The target was a general stress protein FMN-binding split barrel domain-containing protein from Actinomycetes, or one domain of it, with the sequence: MDKHTTPAEHAANLDDLIKGQRFVMFTTRDADGALTSRPMTIAEREESVFRFITQGDNDVSTQSDGQQVNLSLMDGSAYVSMSGTGRVERDTAKKRELWNRIQEAYAGDAEDPANVILEVNVNTAEYWDGGSQVATLIGLAKAAVTGERPDQGEHGTVQL

The starting design was an 84-residue minibinder: HPLSDEDEFFIAAFAAMQARAYRNLAGDLDESTVRDVQKSFVRHLRGFHESGIIDISESQLRAFRNMSLDEFKRFLEEAERAAQ

Here is the predicted structure of the unmutated complex.
């Protein structure tokens, strides 16, 4: 169901894909314009808002505050790409509320000003269910590493 | 040891996902963006191996790292097409 999916069905499909995930690939742009990505553990998701616990002075925080970012995730045959705006939340009361909701032993100290909530408010999402294209995806990585399949009876002279 | 079908799928799907994320922020896969993706991609594949998510050899990681920018861009585009 691609172009005939209703908005409610699209939201439900997106929610199902996200619900089981523990991390996203979080992509940001630095001051020089270079793009970088890293995995980030989802602390909490509320509708279109994703919250992460991190340190306010690290690259992901400084590159996200007031900026467009991308959150991407995959689960088996499906993947989601989300565009949103980041915001660093430093208010101690709001940090205490989040820490209490998630009850994470390793979330750090909500009273420590170095710990922040990185919030991403997602405004658009694109999802893909690769069930119909699985065979095509299988084999692409193998072809990309030509020469890495020593005893498969093939001899690729063009790519060595 | 050859990549399993599951790991090949994971690697290609991850490539498609990364390509779309970088297009979303950059507008297209120009040379500097492809370079950024390639560096990140190889680093993450090694991380996935170290975490037990995939089983990829050093020579296979080296193959991705040594791809020219044109070759790597083609791989990303093929992965994106297969993901649609």
């Amino acid at each position: 169901m691609d172009k005939h999916t209703t908005p409610a069905e699209h939201a439900a499909n997106l929610d199902d894909l996200i619900k089981g995930q523990r991390f996203v690939m979080f992509t940001t742009r630095d001051a020089d314009g270079a793009l970088t990505s890293r995995p980030m553990t989802i602390a909490e998701r509320e509708e279109s808002v994703f919250r992460f616990i991190t340190q306010g002075d690290n690259d992901v925080s400084t590159q996200s505050d007031g900026q467009q970012v991308n959150l991407s995730l995959m689960d088996g045959s499906a993947y989601v790409s989300m565009s949103g705006t980041g915001r660093v939340e430093r208010d101690t009361a709001k940090k205490r509320e989040l820490w209490n909701r998630i009850q994470e032993a390793y979330a750090g100290d909500a009273e420590d000003p170095a710990n922040v909530i990185l919030e991403v408010n997602v405004n658009t999402a694109e999802y893909w269910d690769g069930g119909s294209q699985v065979a095509t995806l299988i084999g692409l990585a193998k072809a990309a590493v030509t020469g890495e399949r020593p005893d498969q009876g093939e001899h690729g002279t063009v790519q060595l | 040891h050859p990549l399993s079908d599951e790991d090949e799928f994971f690697i290609a799907a991850f490539a498609a996902m990364q390509a779309r994320a970088y297009r979303n922020l950059a507008g297209d896969l120009d040379e500097s963006t492809v370079r950024d993706v390639q560096k990140s991609f190889v680093r993450h594949l090694r991380g996935f191996h170290e975490s037990g998510i995939i089983d990829i050899s050093e020579s296979q990681l080296r193959a991705f790292r040594n791809m020219s920018l044109d070759e790597f861009k083609r791989f990303l585009e093929e992965a994106e097409r297969a993901a649609q």

The site had two parts. On the target's strands, a surface including Met25, Leu35, Ser37, Asn70, Met74 and Tyr79 met the binder's first and second helices. A largely hydrophobic target helix, running from about Val134 to Val145, met the binder's first, third and fourth helices. All structures and effects on binding were predicted computationally, and none was measured.

## Position 8: alanine

Alanine in place of Glu8, in the binder's first helix, was predicted to stabilize the complex. The glutamate had formed a salt bridge with target Lys142, touched Ala141 and hydrogen-bonded to the Gly139 backbone. Alanine simply rested against Ile138 and Lys142, while binder Asp5 took over the salt bridge. A small nonpolar group probably fitted better so close to the target helix, with the charge paired from elsewhere. This variant became the working design.

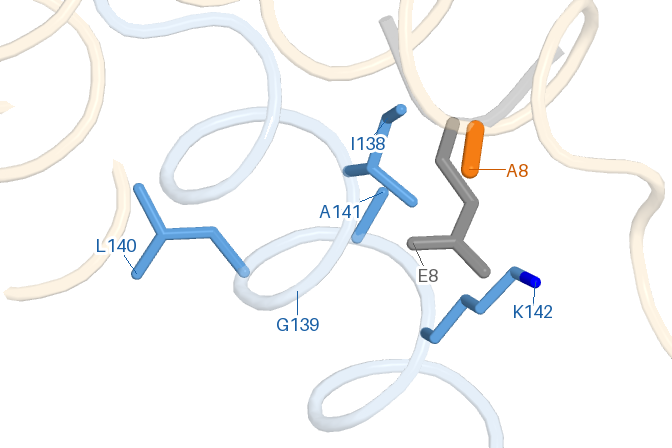
Alanine (orange) in place of Glu8 (gray), with target residues Ile138 to Lys142 in blue. These views use one predicted model apiece and draw its polar contacts as dashes; the discussion ignores those that don't recur across predictions.

## Position 12: leucine

Leucine in place of Ala12 brought a decline in predicted affinity and was not kept. Alanine had touched target Leu137, and leucine reached Leu140 and Ala141 as well. However, binder Ile11 lost its contact with Ala141, and binder Phe75 its contact with Leu140. The larger side chain apparently competed for a surface that its neighbors already covered.

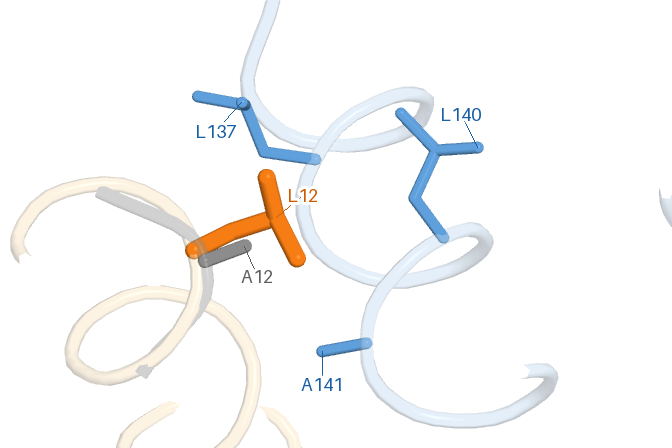
Leucine in place of Ala12, with target Leu137, Leu140 and Ala141.

## Position 8: arginine

The modelled effect of arginine in place of Ala8 was strongly detrimental. The variant could not be placed reliably on the target, so nothing could be said of its contacts. Alanine, lying against target Ile138 and Lys142, had now outperformed long side chains of both charges, which suggested limited room. Repulsion by Lys142 may have added to the cost of arginine. Ala8 was retained.

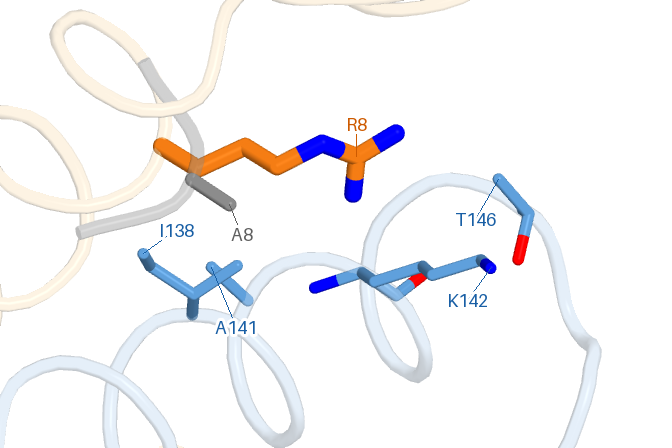
Arginine in place of Ala8, with target Ile138, Ala141, Lys142 and Thr146.

## Position 13: leucine

For leucine in place of Ala13, tighter binding was computed. From the first helix, alanine had only grazed target Met74 and Leu137, whereas leucine lay against Met74, Ser77, Ala78 and Tyr79. Binder Ala16 also met Tyr79, and several hydrogen bonds rearranged elsewhere. Leucine probably filled an underused space beside the methionine and the aromatic ring, burying nonpolar surface. It was carried forward.

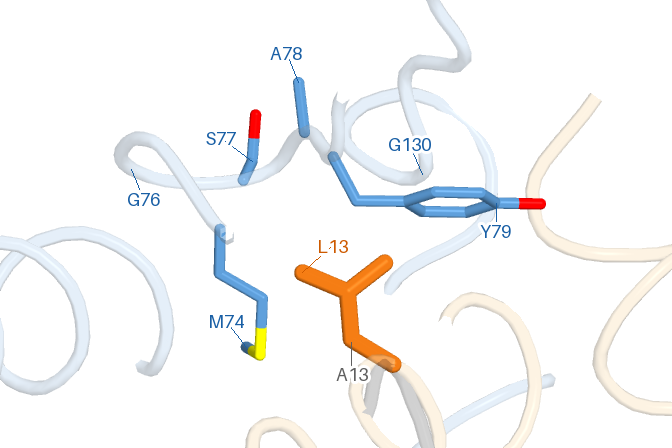
Leucine in place of Ala13, with target Met74, Ser77, Ala78 and Tyr79, and the earlier binder superposed on the new pose.

## Positions 6 and 24: tyrosine and glycine

The verdict on tyrosine in place of Glu6, together with glycine in place of Asn24, was greatly reduced predicted binding. Glu6 had made no lasting contact, while Asn24 had hydrogen-bonded to target Ser81 and Glu126. No dependable model of the new complex emerged. Glycine cannot make those side-chain bonds and may have loosened the first helix, but the two substitutions could not be judged separately. Neither was kept.

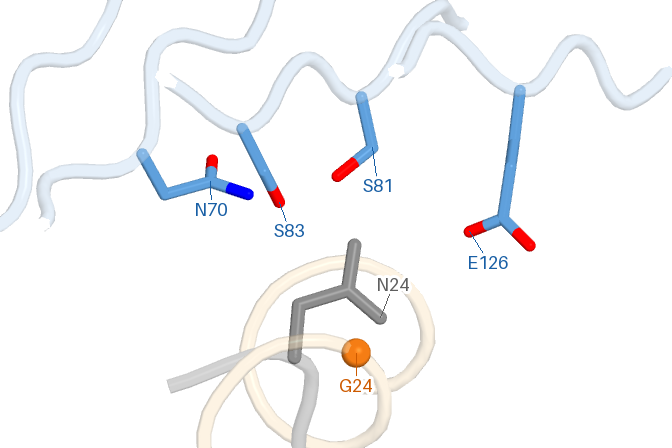
Glycine in place of Asn24, superposed on the earlier design's pose, with target Asn70, Ser81, Ser83 and Glu126.

## Position 22: isoleucine

Isoleucine in place of Tyr22 was predicted to destabilize the complex severely. The ring, late in the first helix, had covered target Thr27, Leu35 and Ser37, but isoleucine reached only Leu35. Binder Asp36 and Arg43 also lost hydrogen bonds to the backbone of the Leu35 to Ser37 strand. A shorter, branched side chain seemed unable to span this surface, and tyrosine stayed.

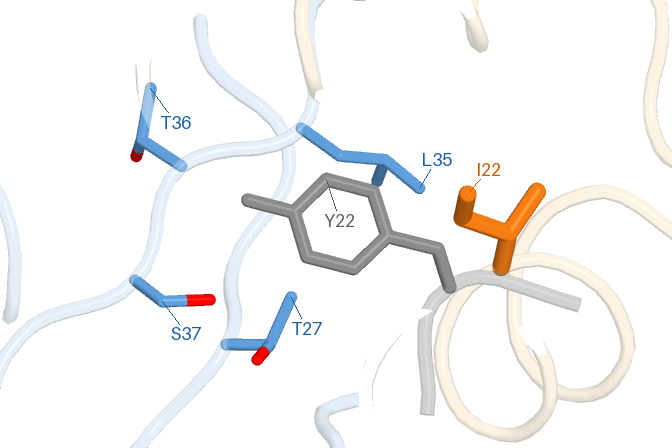
Isoleucine in place of Tyr22, with target Thr27, Leu35, Thr36 and Ser37.

## Positions 3 and 44: tyrosine and asparagine

Tyrosine in place of Leu3, combined with asparagine in place of His44, improved on the predicted affinity of the working design. In the binder's opening loop, leucine had touched only target Val145. Tyrosine added contact with Ala141 and Lys142, and a hydrogen bond to the Ala141 backbone. In the second helix, asparagine preserved the histidine's contact with target Met25 and its bond to the Ser37 backbone.

Among other shifts, binder Gln18 and Tyr22 regained hydrogen bonds to Ser37. The ring's broader coverage of the target helix was a plausible contribution, but neither substitution was tested alone. Both entered the working design.

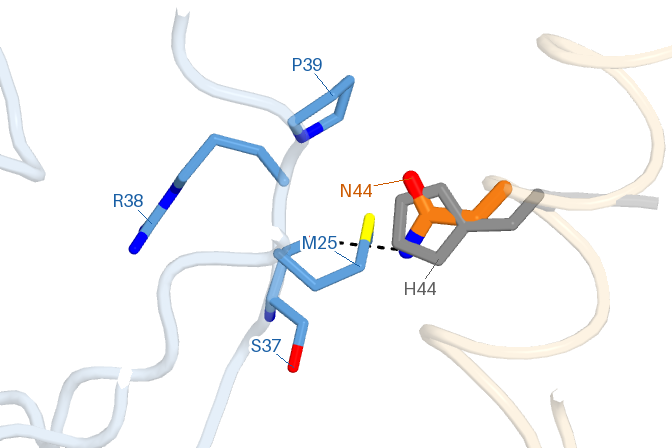
Asparagine in place of His44, with target Met25, Ser37, Arg38 and Pro39.

## Positions 1 and 36: arginine and histidine

With arginine in place of His1 and histidine in place of Asp36, computed binding was essentially unaltered. Position 1 engaged the target in neither form. In the second helix, histidine reproduced the aspartate's contacts with target Ala34 and Leu35, including the backbone hydrogen bond, so negative charge appeared unnecessary there. Nearby bonds to target Thr36 and Ser37 were lost without evident cost. The pair was not adopted.

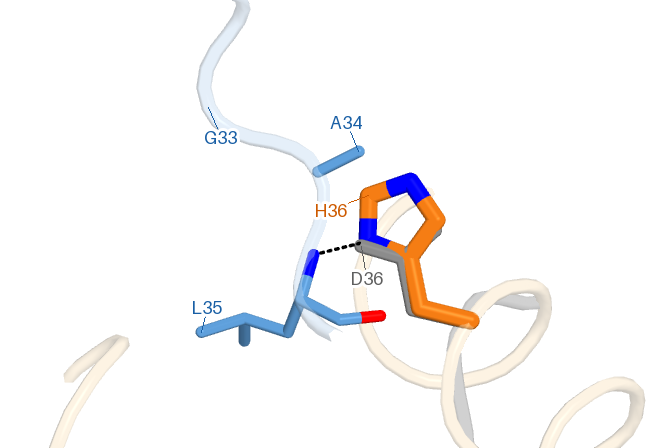
Histidine in place of Asp36, with target Gly33, Ala34 and Leu35.

## Position 22: phenylalanine

The verdict on phenylalanine in place of Tyr22 was little change in predicted binding. Removing the hydroxyl removed the hydrogen bonds to target Ser37, but the ring still covered Thr27, Leu35 and Ser37, and touched Thr36. Set beside the isoleucine variant, this implied that the aromatic ring mattered more than its hydroxyl. The working design kept tyrosine.

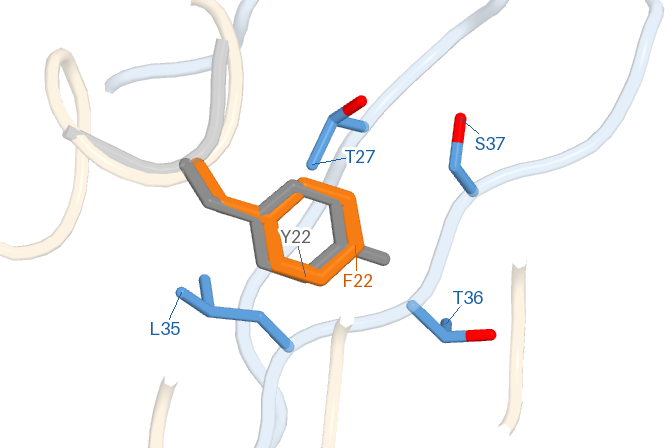
Phenylalanine in place of Tyr22, with target Thr27, Leu35, Thr36 and Ser37.

## Position 2: glutamate

Glutamate in place of Pro2 left the modelled complex about as stable as before. Proline had scarcely reached target Lys142, whereas glutamate lay against it and formed a salt bridge. An ion pair on a terminal loop competes with water, and this lysine was already paired with binder Asp5, which may explain the lack of benefit. Proline remained.

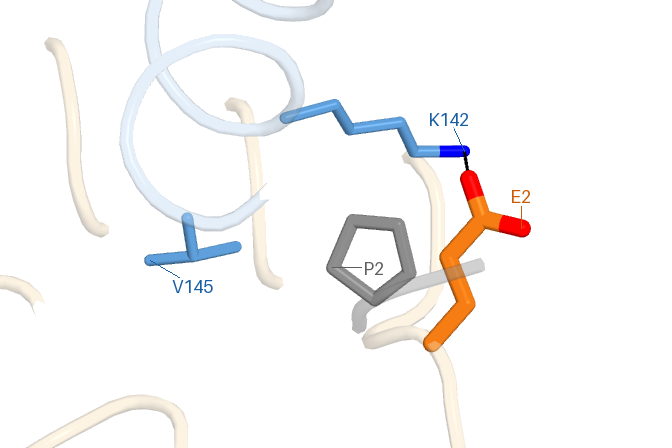
Glutamate in place of Pro2, with target Lys142 and Val145.

## Positions 13 and 48: tryptophan and valine

Tryptophan in place of Leu13, with valine in place of Phe48, caused a steep decline in predicted affinity. Tryptophan kept the leucine's contacts, added target Ala78 and Leu137, and hydrogen-bonded to the Ala78 backbone. Valine gave up a marginal contact between the second helix and target Met25. These contacts did not explain the decline. Crowding by the indole or poorer packing within the binder could have been responsible, and both substitutions were set aside.

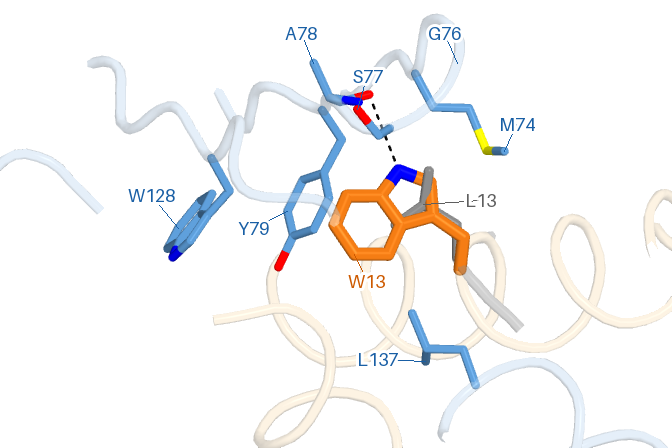
Tryptophan in place of Leu13, with target Met74, Ser77, Ala78, Tyr79 and Leu137.

## Position 53: glutamine

The predicted effect of glutamine in place of Ile53 was neutral. Neither side chain made sustained contact with the target from this binder loop, which probably explained why the change in polarity mattered little. Isoleucine was retained.

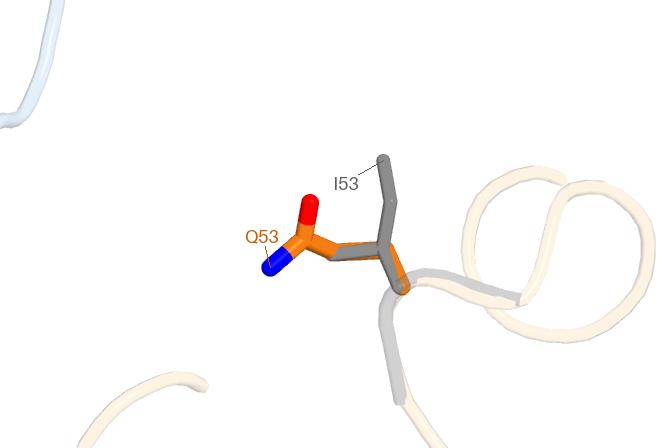
Glutamine in place of Ile53, with no target residue near enough to be drawn.

## Position 78: aspartate

For aspartate in place of Glu78, in the binder's fourth helix, much the same binding was computed. The shorter acid still touched target Leu140, although binder Ala82 lost contact with target Gln133. The extra methylene of glutamate seemed unimportant, and the working design stood.

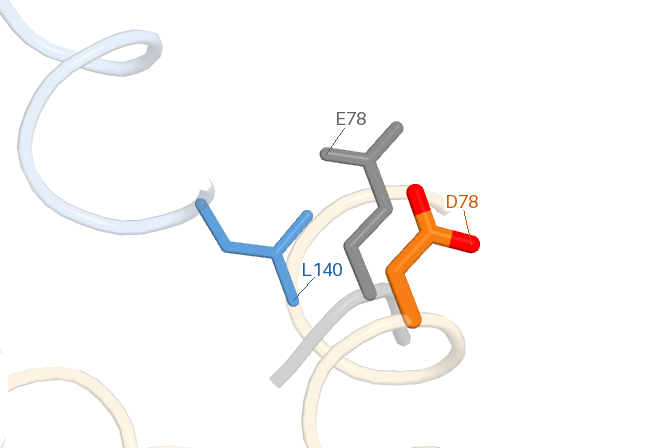
Aspartate in place of Glu78, with target Leu140.

## Position 20: glycine

Glycine in place of Arg20 left predicted binding largely unchanged. From the first helix, arginine had lain against target Tyr79 and Trp128 and hydrogen-bonded to Tyr79, all of which glycine lost. Elsewhere, binder Pro2 met target Thr146, and binder Glu71 formed a salt bridge with target Arg149. Either these gains compensated or the arginine had contributed little. Glycine was not carried forward.

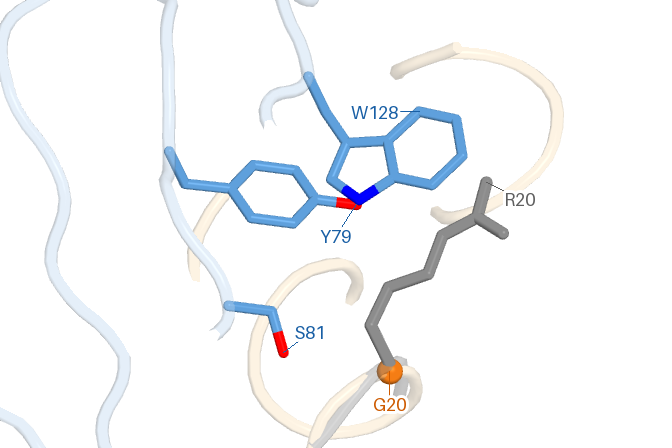
Glycine in place of Arg20, with target Tyr79, Ser81 and Trp128.

## Positions 2 and 43: aspartate and serine

Aspartate in place of Pro2 and serine in place of Arg43 together made little difference to the predicted stability of the complex. Aspartate, like glutamate earlier, paired with target Lys142. Serine, in the second helix, lost the arginine's hydrogen bonds to target Thr36 and the Ser37 backbone, and binder Ser40 also released Thr36. The changes may have cancelled or each been minor. Neither was adopted.

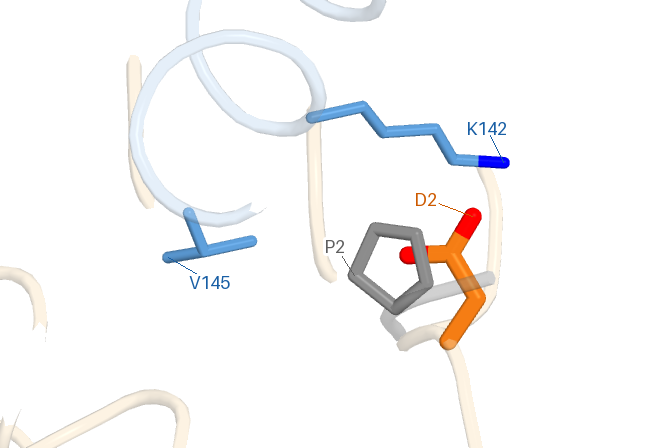
Aspartate in place of Pro2, with target Lys142 and Val145.

## Position 21: glutamate

With glutamate in place of Ala21, predicted affinity fell far below that of the working design. Alanine had sat against target Asn70, where the first helix crossed the strands. The variant's placement was too uncertain for its contacts to be read, but a longer, charged side chain probably lacked both room and access to water there. Alanine stayed.

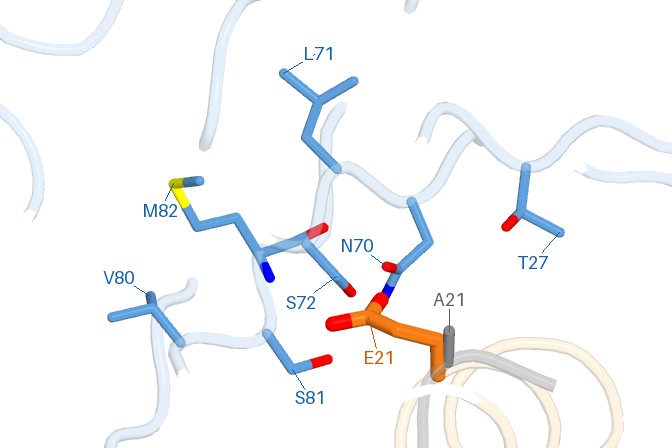
Glutamate in place of Ala21, superposed on the earlier design's pose, with target Thr27, Asn70, Ser72 and Ser81.

## Position 11: valine

The computed effect of valine in place of Ile11 was neutral. Shortening this first-helix side chain left only a faint contact with target Ala141, while the backbone of binder Tyr3 gained a hydrogen bond to target Lys142. Close packing at position 11 appeared dispensable, but valine offered no advantage and was not kept.

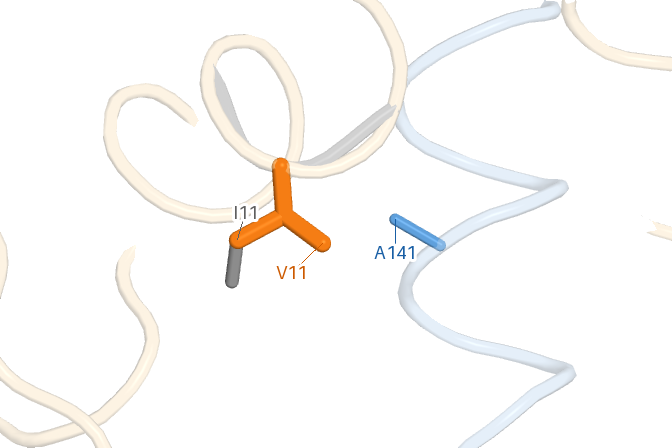
Valine in place of Ile11, with target Ala141.

## The resulting design and the target's preferences

The best design carried Tyr3, Ala8, Leu13 and Asn44. It ranked far above the starting design in predicted binding, and its interface was modelled with confidence. Its sequence was: HPYSDEDAFFIALFAAMQARAYRNLAGDLDESTVRDVQKSFVRNLRGFHESGIIDISESQLRAFRNMSLDEFKRFLEEAERAAQ

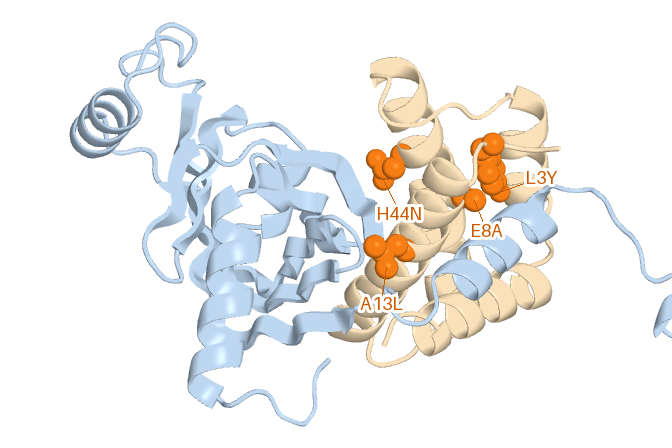
The whole final complex, with the target in pale blue, the binder in pale orange and the side chains that differ from the start as orange spheres.

The binder's first helix carried most of the interface. Against the target helix, the predictions favored small side chains, with alanine at positions 8 and 12. Against the strands, they favored leucine at 13, beside target Met74 and Tyr79, alanine at 21, against Asn70, and an aromatic ring at 22, over Thr27, Leu35 and Ser37. Tyrosine at 3 and asparagine at 44 were favored as a pair. Binder Phe9, Phe14, Met17 and Leu25 also supplied nonpolar contact, although they were never varied.

The predictions argued against long, charged residues at 8, glutamate at 21, leucine at 12 and isoleucine at 22. They also disfavored tyrosine at 6 with glycine at 24, and tryptophan at 13 with valine at 48. An extra salt bridge from position 2 brought no evident gain, and the substitutions tried at 1, 11, 20, 36, 43, 53 and 78 were tolerated. Overall, the predictions favored side chains sized to the available space over those that merely touched more of the target.